A tryptophan in a loop near the C-terminus was the most distinctive residue of the binding site on SCO5314, an uncharacterized protein from Streptomyces coelicolor. The site also included nonpolar strand residues and helices bearing arginine and glutamate. All structures and expected changes in binding described here were predictions of a computational model, not experimental observations.

Target sequence: MHHTLIVARMAPGAAPDIAKVFAESDSGELPHLVGVNRRSLFEFGDGVYLHLIESDEDPAPTIGRLTGHPEFRQVSERLEPYVSAYDPATWRGPKDAMARCFYRWERTPAG

Starting minibinder, 94 residues: SGVSRQELKDLLEDLIAALSAFNGGRFKELLKYIDEYANKAKNPDLKEALEEAYNWAELFVKRSEKGKKFNFMDFIYFFSFLGSLYDEFVIKAQ

Structure prediction before any mutation:
């Protein structure tokens, strides 16, 4: 199980709008094509957006092949007014939005 | 074969740097190199990946030419894609 955690800024009051974007896209082909098993969206404090993706594998190679996919384009475009860099003034690049997992524990089923 | 590991490494590092600097003009300069390397690549997986990198870079060029701010989600996805190419075709390829 691969975990991806994106940290960004969200517009005030945007949670229901963002949730609708993903609810609609997640009912389509994208989760299957990418291998997404769970998506969780969190709002923290004053406009912090946390996006947890749990997937079979690292989704980056597969997402990279979807730039022209209509559902993918719609998600990116519909999110534009709501999600932006966490700190535009200090933004150095996309790595400033990708959290590093430095510990994981998982209960192992009886076996 | 076709594209050396060092040529690919240099191209990918230039793309990552252009992305990190929000430099649409640099992406436009790099389009010709992506296309050149995609055409001469012998590995079909690398060729396909370079063709997709071209599509991504072109998206940013077009947006920059319209004077629009970059789409944040597209930035994240393109960076992640470039990182995966670097890992697969530069790091793991030896």

The binder met the target mainly through its third and fourth helices. Each mutant was made from, and compared with, the best design up to that point, called the working design.

## Mutant 1: E52Y, F79Y and S80M

The first mutant combined E52Y in helix 3 with F79Y and S80M in helix 4. Binder Glu52 had rested against target Arg65 and Phe79 against target Pro94 and Lys95, while Ser80 only grazed target Ala60 and Met98. Together, the edits were expected to enhance affinity greatly, and all three entered the working design.

Both tyrosines kept their predecessors' contacts, Tyr79 also reached target Met98, and Met80 settled against target Ala60 and Met98. Fuller coverage of this nonpolar patch probably helped, although no single edit could be credited.

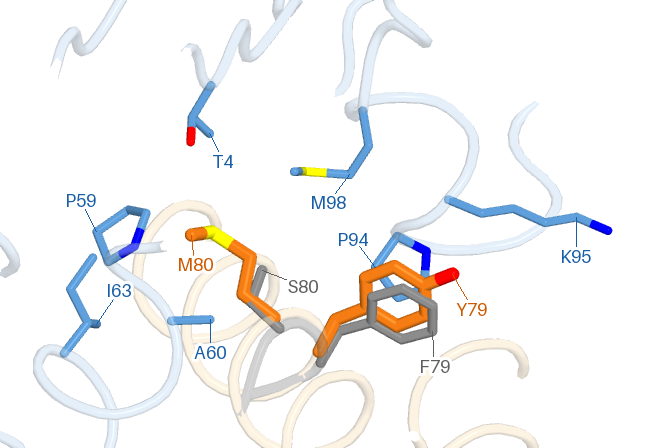
F79Y and S80M near target Ala60, Pro94, Lys95 and Met98, with old side chains in gray, new ones in orange and target residues in blue. Only one of the repeated predictions is pictured each time, with dashes for its possible hydrogen bonds; the discussion ignores those that don't recur across predictions.

## Mutant 2: Y52V

Y52V put a small, branched side chain in place of the tyrosine lying against target Arg65. The mutant was expected to be a weaker binder, so Tyr52 stayed. Valine still met Arg65, but probably covered less of the long arginine side chain than an aromatic ring could. Elsewhere, binder Trp56 gained a hydrogen bond to target Thr67, and binder Asn71 lost one to target Glu80.

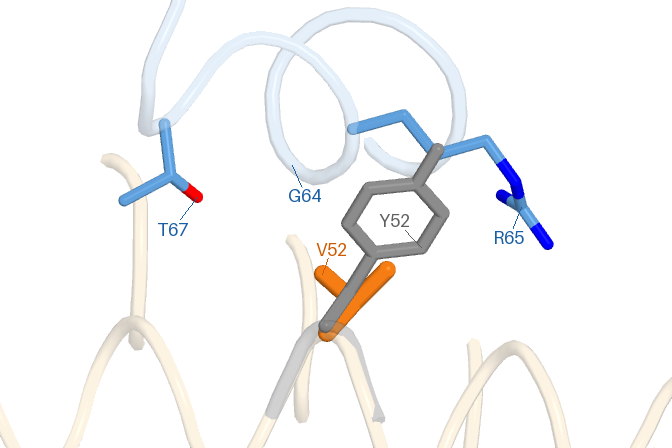
Y52V beside target Gly64, Arg65 and Thr67.

## Mutant 3: D74T

Asp74, in binder helix 4, formed a salt bridge with target Arg73 and a hydrogen bond with target Ser76. Replacing it through D74T was expected to reduce affinity, and the edit was dropped. Threonine made neither interaction and only brushed Ser76, suggesting that this polar part of the site needed the carboxylate.

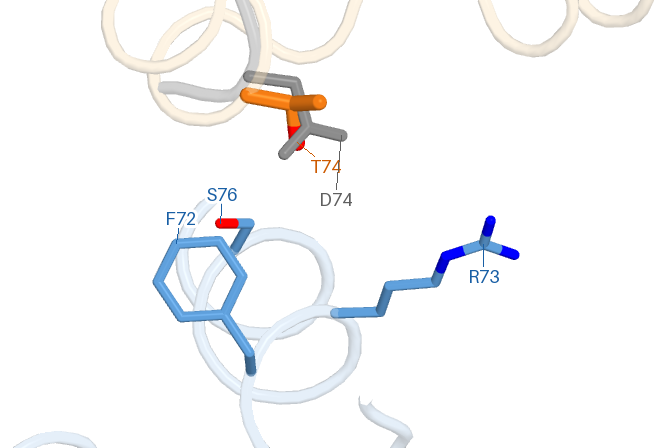
D74T with target Phe72, Arg73 and Ser76.

## Mutant 4: F81Y

F81Y added a hydroxyl to a helix 4 ring that lay over target Pro61 and Gly64. A weaker binder was expected, and phenylalanine was retained. Tyrosine touched the same residues, but other contacts disappeared, including the salt bridge from binder Glu48 to target Arg65. The hydroxyl found no hydrogen-bond partner on the target and may have been costly to accommodate.

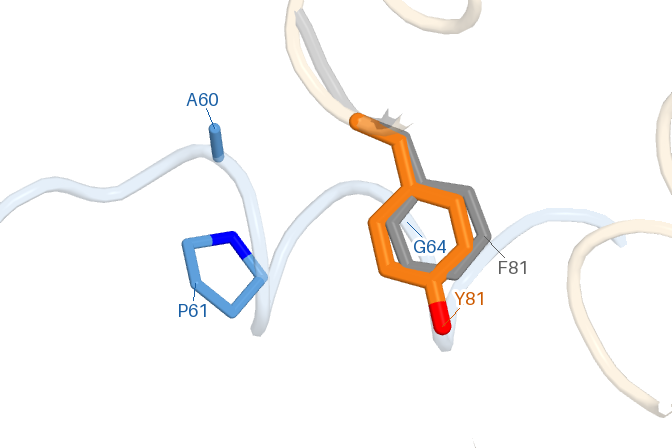
F81Y next to target Ala60, Pro61 and Gly64.

## Mutant 5: L59Y

In helix 3, L59Y enlarged a leucine that made only glancing contact with target Thr67 and Arg73. This edit was expected to reduce affinity and was not kept. Tyr59 leaned on Arg73 and hydrogen-bonded to it, while binder Glu48 lost its salt bridge and binder Met73 shifted from target Leu79 to Ile6. The local gain may have come at the expense of the wider fit.

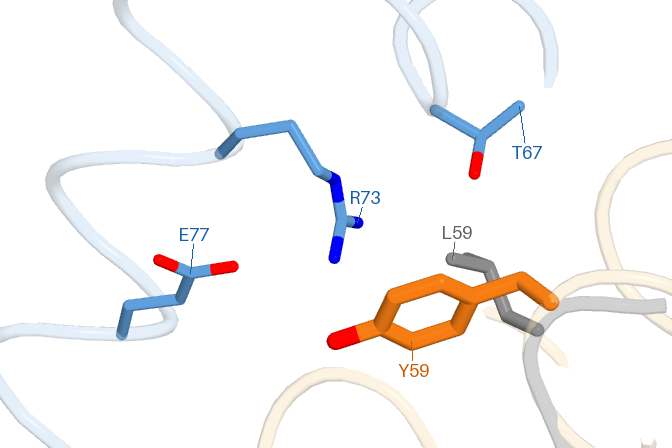
L59Y among target Thr67, Arg73 and Glu77.

## Mutant 6: F75M

F75M substituted a flexible chain for the helix 4 ring that contacted target Trp91, the loop tryptophan, and Pro94. The result was expected to be a stronger binder and became the working design.

Met75 kept the Trp91 contact but not the one with Pro94. The backbone of binder Ser20 now hydrogen-bonded to Trp91, and binder Phe72 reached target Ala97. Methionine plausibly let the target loop settle more comfortably than the rigid ring had.

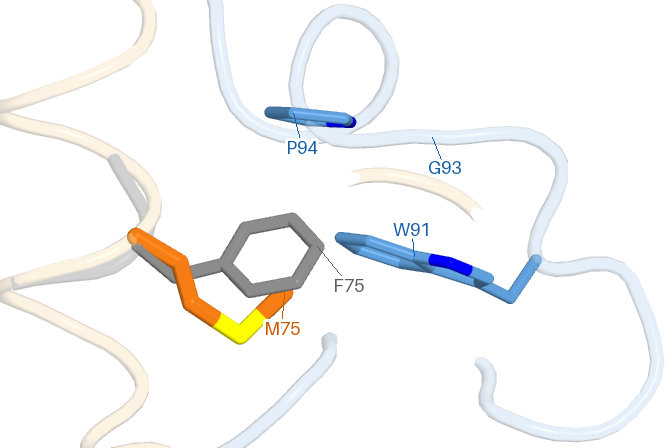
F75M beside target Trp91, Gly93 and Pro94.

## Mutant 7: N55E

N55E placed a negative charge in helix 3, where asparagine had scarcely reached target Thr67. It was expected to enhance affinity slightly and was carried forward. Glutamate was just as marginal at Thr67, so the contacts did not explain the small gain.

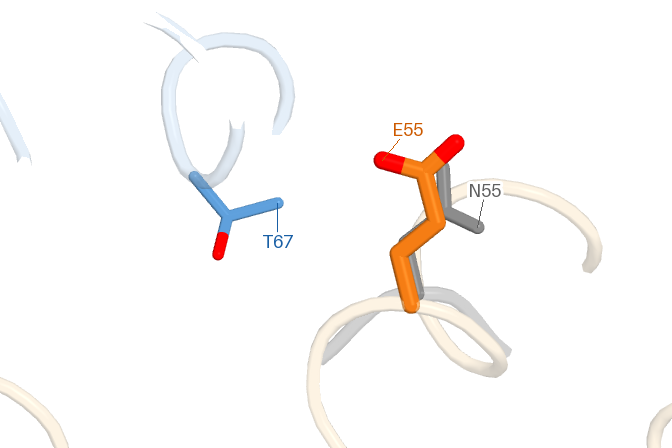
N55E near target Thr67.

## Mutant 8: A17E

A17E altered a helix 1 alanine that had no consistent contact with the target. Affinity was expected to stay about the same, and the working design kept alanine. Glutamate also found no lasting partner, as suited a position outside the interface.

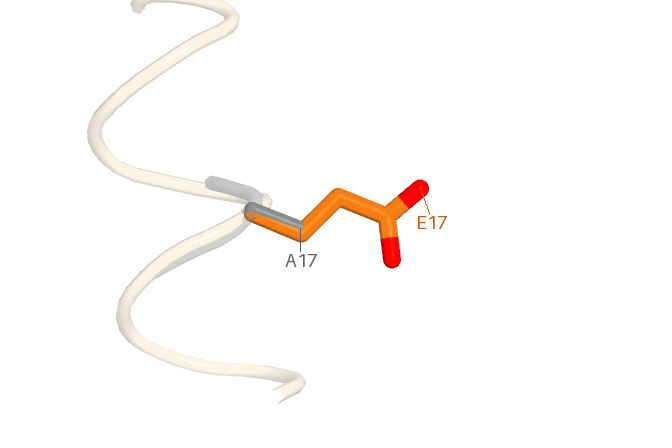
A17E, with no target residue near enough to be drawn.

## Mutant 9: M73W

Binder Met73, in helix 4, sat against target Ile6 and Val83 before M73W introduced a much bulkier side chain. The mutant was expected to be a weaker binder and was set aside.

Tryptophan kept those partners and added target Tyr49, His51, Ser76 and Leu79. However, binder Ser20 and Met75 lost their hold on target Trp91, and binder Ile76 parted from target Ala97. The large ring probably filled its own pocket by disturbing the neighboring interface.

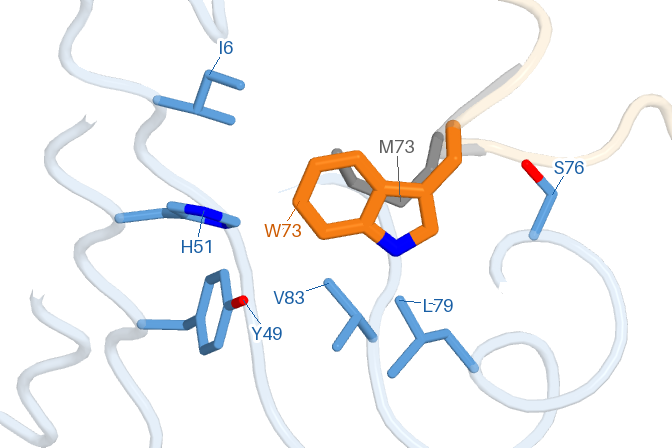
M73W amid target Ile6, Tyr49, His51, Ser76, Leu79 and Val83.

## Mutant 10: Y52S

With Y52S, the helix 3 ring resting on target Arg65 gave way to a short polar group. Reduced affinity was expected, and tyrosine remained. Serine only skimmed target Gly64 and Arg65, and the salt bridge from binder Glu48 was lost. As with valine, the likely cause was too little surface against the arginine.

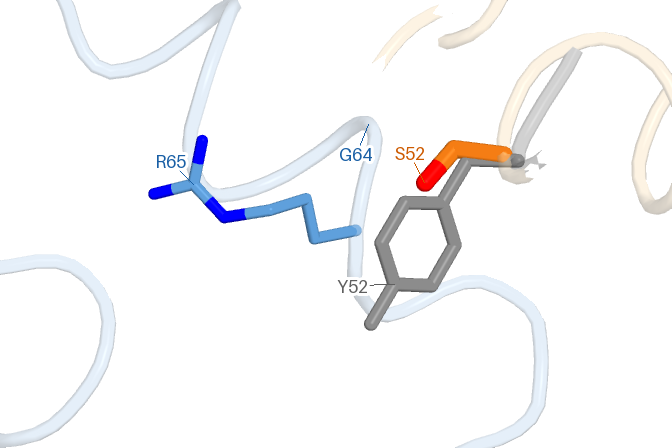
Y52S with target Gly64 and Arg65.

## Mutant 11: W56H

W56H shrank a helix 3 tryptophan that hydrogen-bonded to the backbone of target Gly64 and covered target Gly64, Thr67 and Phe72. The change was expected to reduce affinity and went no further. Histidine engaged only Thr67, through packing and a hydrogen bond. That apparently could not replace the broad indole surface and its bond to the backbone.

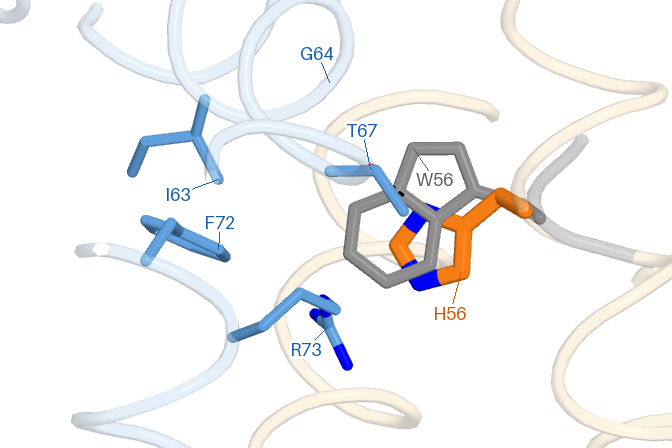
W56H near target Ile63, Gly64, Thr67 and Phe72.

## Mutant 12: L19I, Y52D and F81Y

L19I changed a helix 1 residue touching target Pro94, while Y52D and F81Y changed the rings on target Arg65 and on target Pro61 and Gly64, respectively. This combination was expected to give a weaker binder, and none of it was adopted.

Each new side chain kept the old partners, but Asp52 formed no salt bridge with Arg65, and binder Glu48 lost its own. Earlier mutants made F81Y and the loss of Tyr52 plausible causes, while the effect of L19I could not be separated.

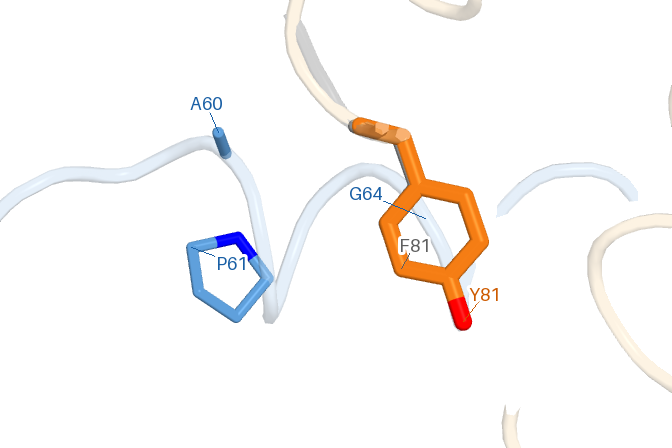
The F81Y edit of this mutant, with target Ala60, Pro61 and Gly64.

## Mutant 13: M75F

M75F returned phenylalanine to the helix 4 position where methionine touched target Trp91. The reversal was expected to reduce affinity, so Met75 stayed. The ring contacted target Trp91 and Pro94, but the backbone hydrogen bond from binder Ser20 vanished, as did the contact of binder Phe72 with target Ala97. This mirrored mutant 6 and supported the idea that methionine suited the loop better.

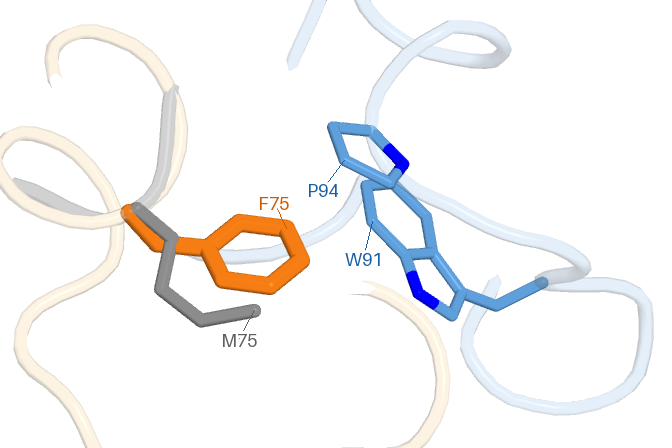
M75F beside target Trp91 and Pro94.

## Mutant 14: I76V

I76V trimmed a carbon from a helix 4 residue nestled against target Ile6, Pro94 and Ala97. Little change in affinity was expected, and isoleucine was retained. Valine reached only Ile6, which suggested that the other contacts made from this position contributed little.

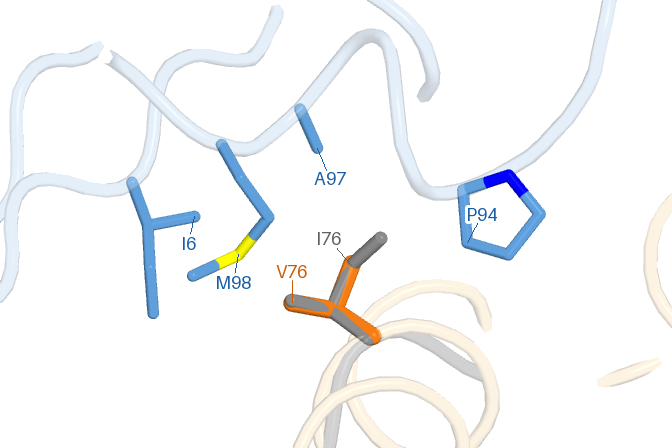
I76V with target Ile6, Pro94, Ala97 and Met98.

## Mutant 15: Y52L, I76V and F81Y

Y52L, I76V and F81Y were made together. The original residues had touched, in turn, target Arg65; target Ile6, Pro94 and Ala97; and target Pro61 and Gly64. The mutant was expected to be a weaker binder, leaving the working design unchanged.

Leu52 and Tyr81 kept the earlier partners, Val76 met only Ile6, and binder Glu48 again lost its salt bridge. Since I76V alone had been roughly neutral, the other two edits were the likelier causes.

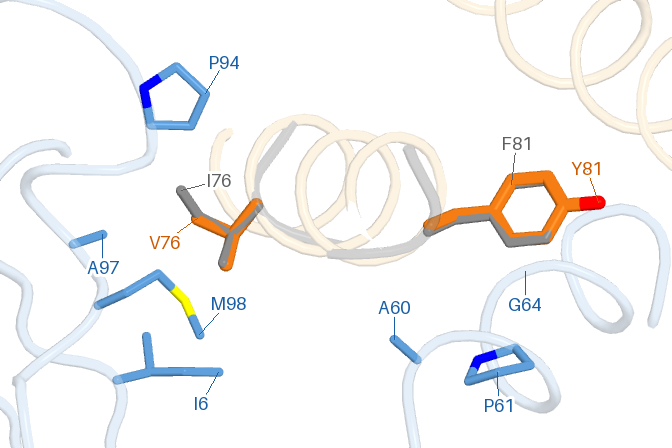
I76V and F81Y near target Ile6, Pro61, Gly64, Pro94 and Ala97.

## The preferences of the site

The best design overall was mutant 7, carrying E52Y, N55E, F75M, F79Y and S80M. It was expected to be a far stronger binder than the start, and its interface was predicted with confidence.

Final sequence: SGVSRQELKDLLEDLIAALSAFNGGRFKELLKYIDEYANKAKNPDLKEALEYAYEWAELFVKRSEKGKKFNFMDMIYFYMFLGSLYDEFVIKAQ

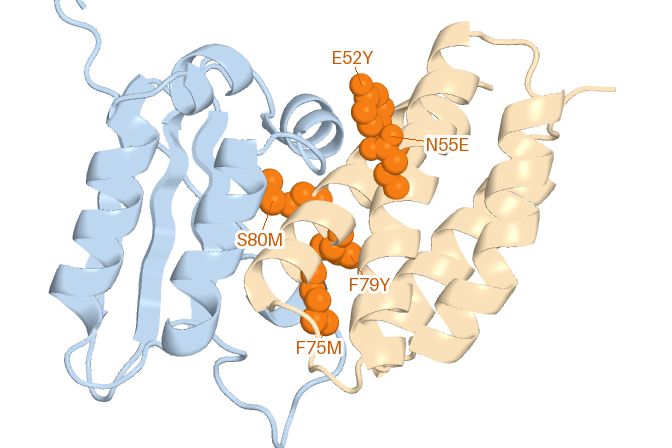
The final complex, with the target in pale blue, the binder in pale orange and side chains that differ from the start as orange spheres.

In binder helix 4, the predictions favored nonpolar side chains of suitable size: methionine rather than phenylalanine at position 75 beside target Trp91, and methionine rather than tryptophan at 73. Isoleucine and valine served about equally at 76. Tyr79 and Met80, around target Met98, were favored as part of a combined change, and phenylalanine was preferred to tyrosine at 81. Binder Phe72, lodged among target Ala8, Val83 and Trp91, was never varied, nor were binder Tyr77 and the salt bridge from binder Arg63 to target Glu80.

Along the target's helices, the predictions favored large aromatics in binder helix 3, with Tyr52 on target Arg65 and Trp56 over target Gly64. They also favored acidic Asp74 opposite target Arg73 and, slightly, glutamate at binder position 55. They argued against shrinking those aromatics, removing the charge at 74, or placing bulky rings at binder positions 59 and 73, where added local contacts came with losses elsewhere.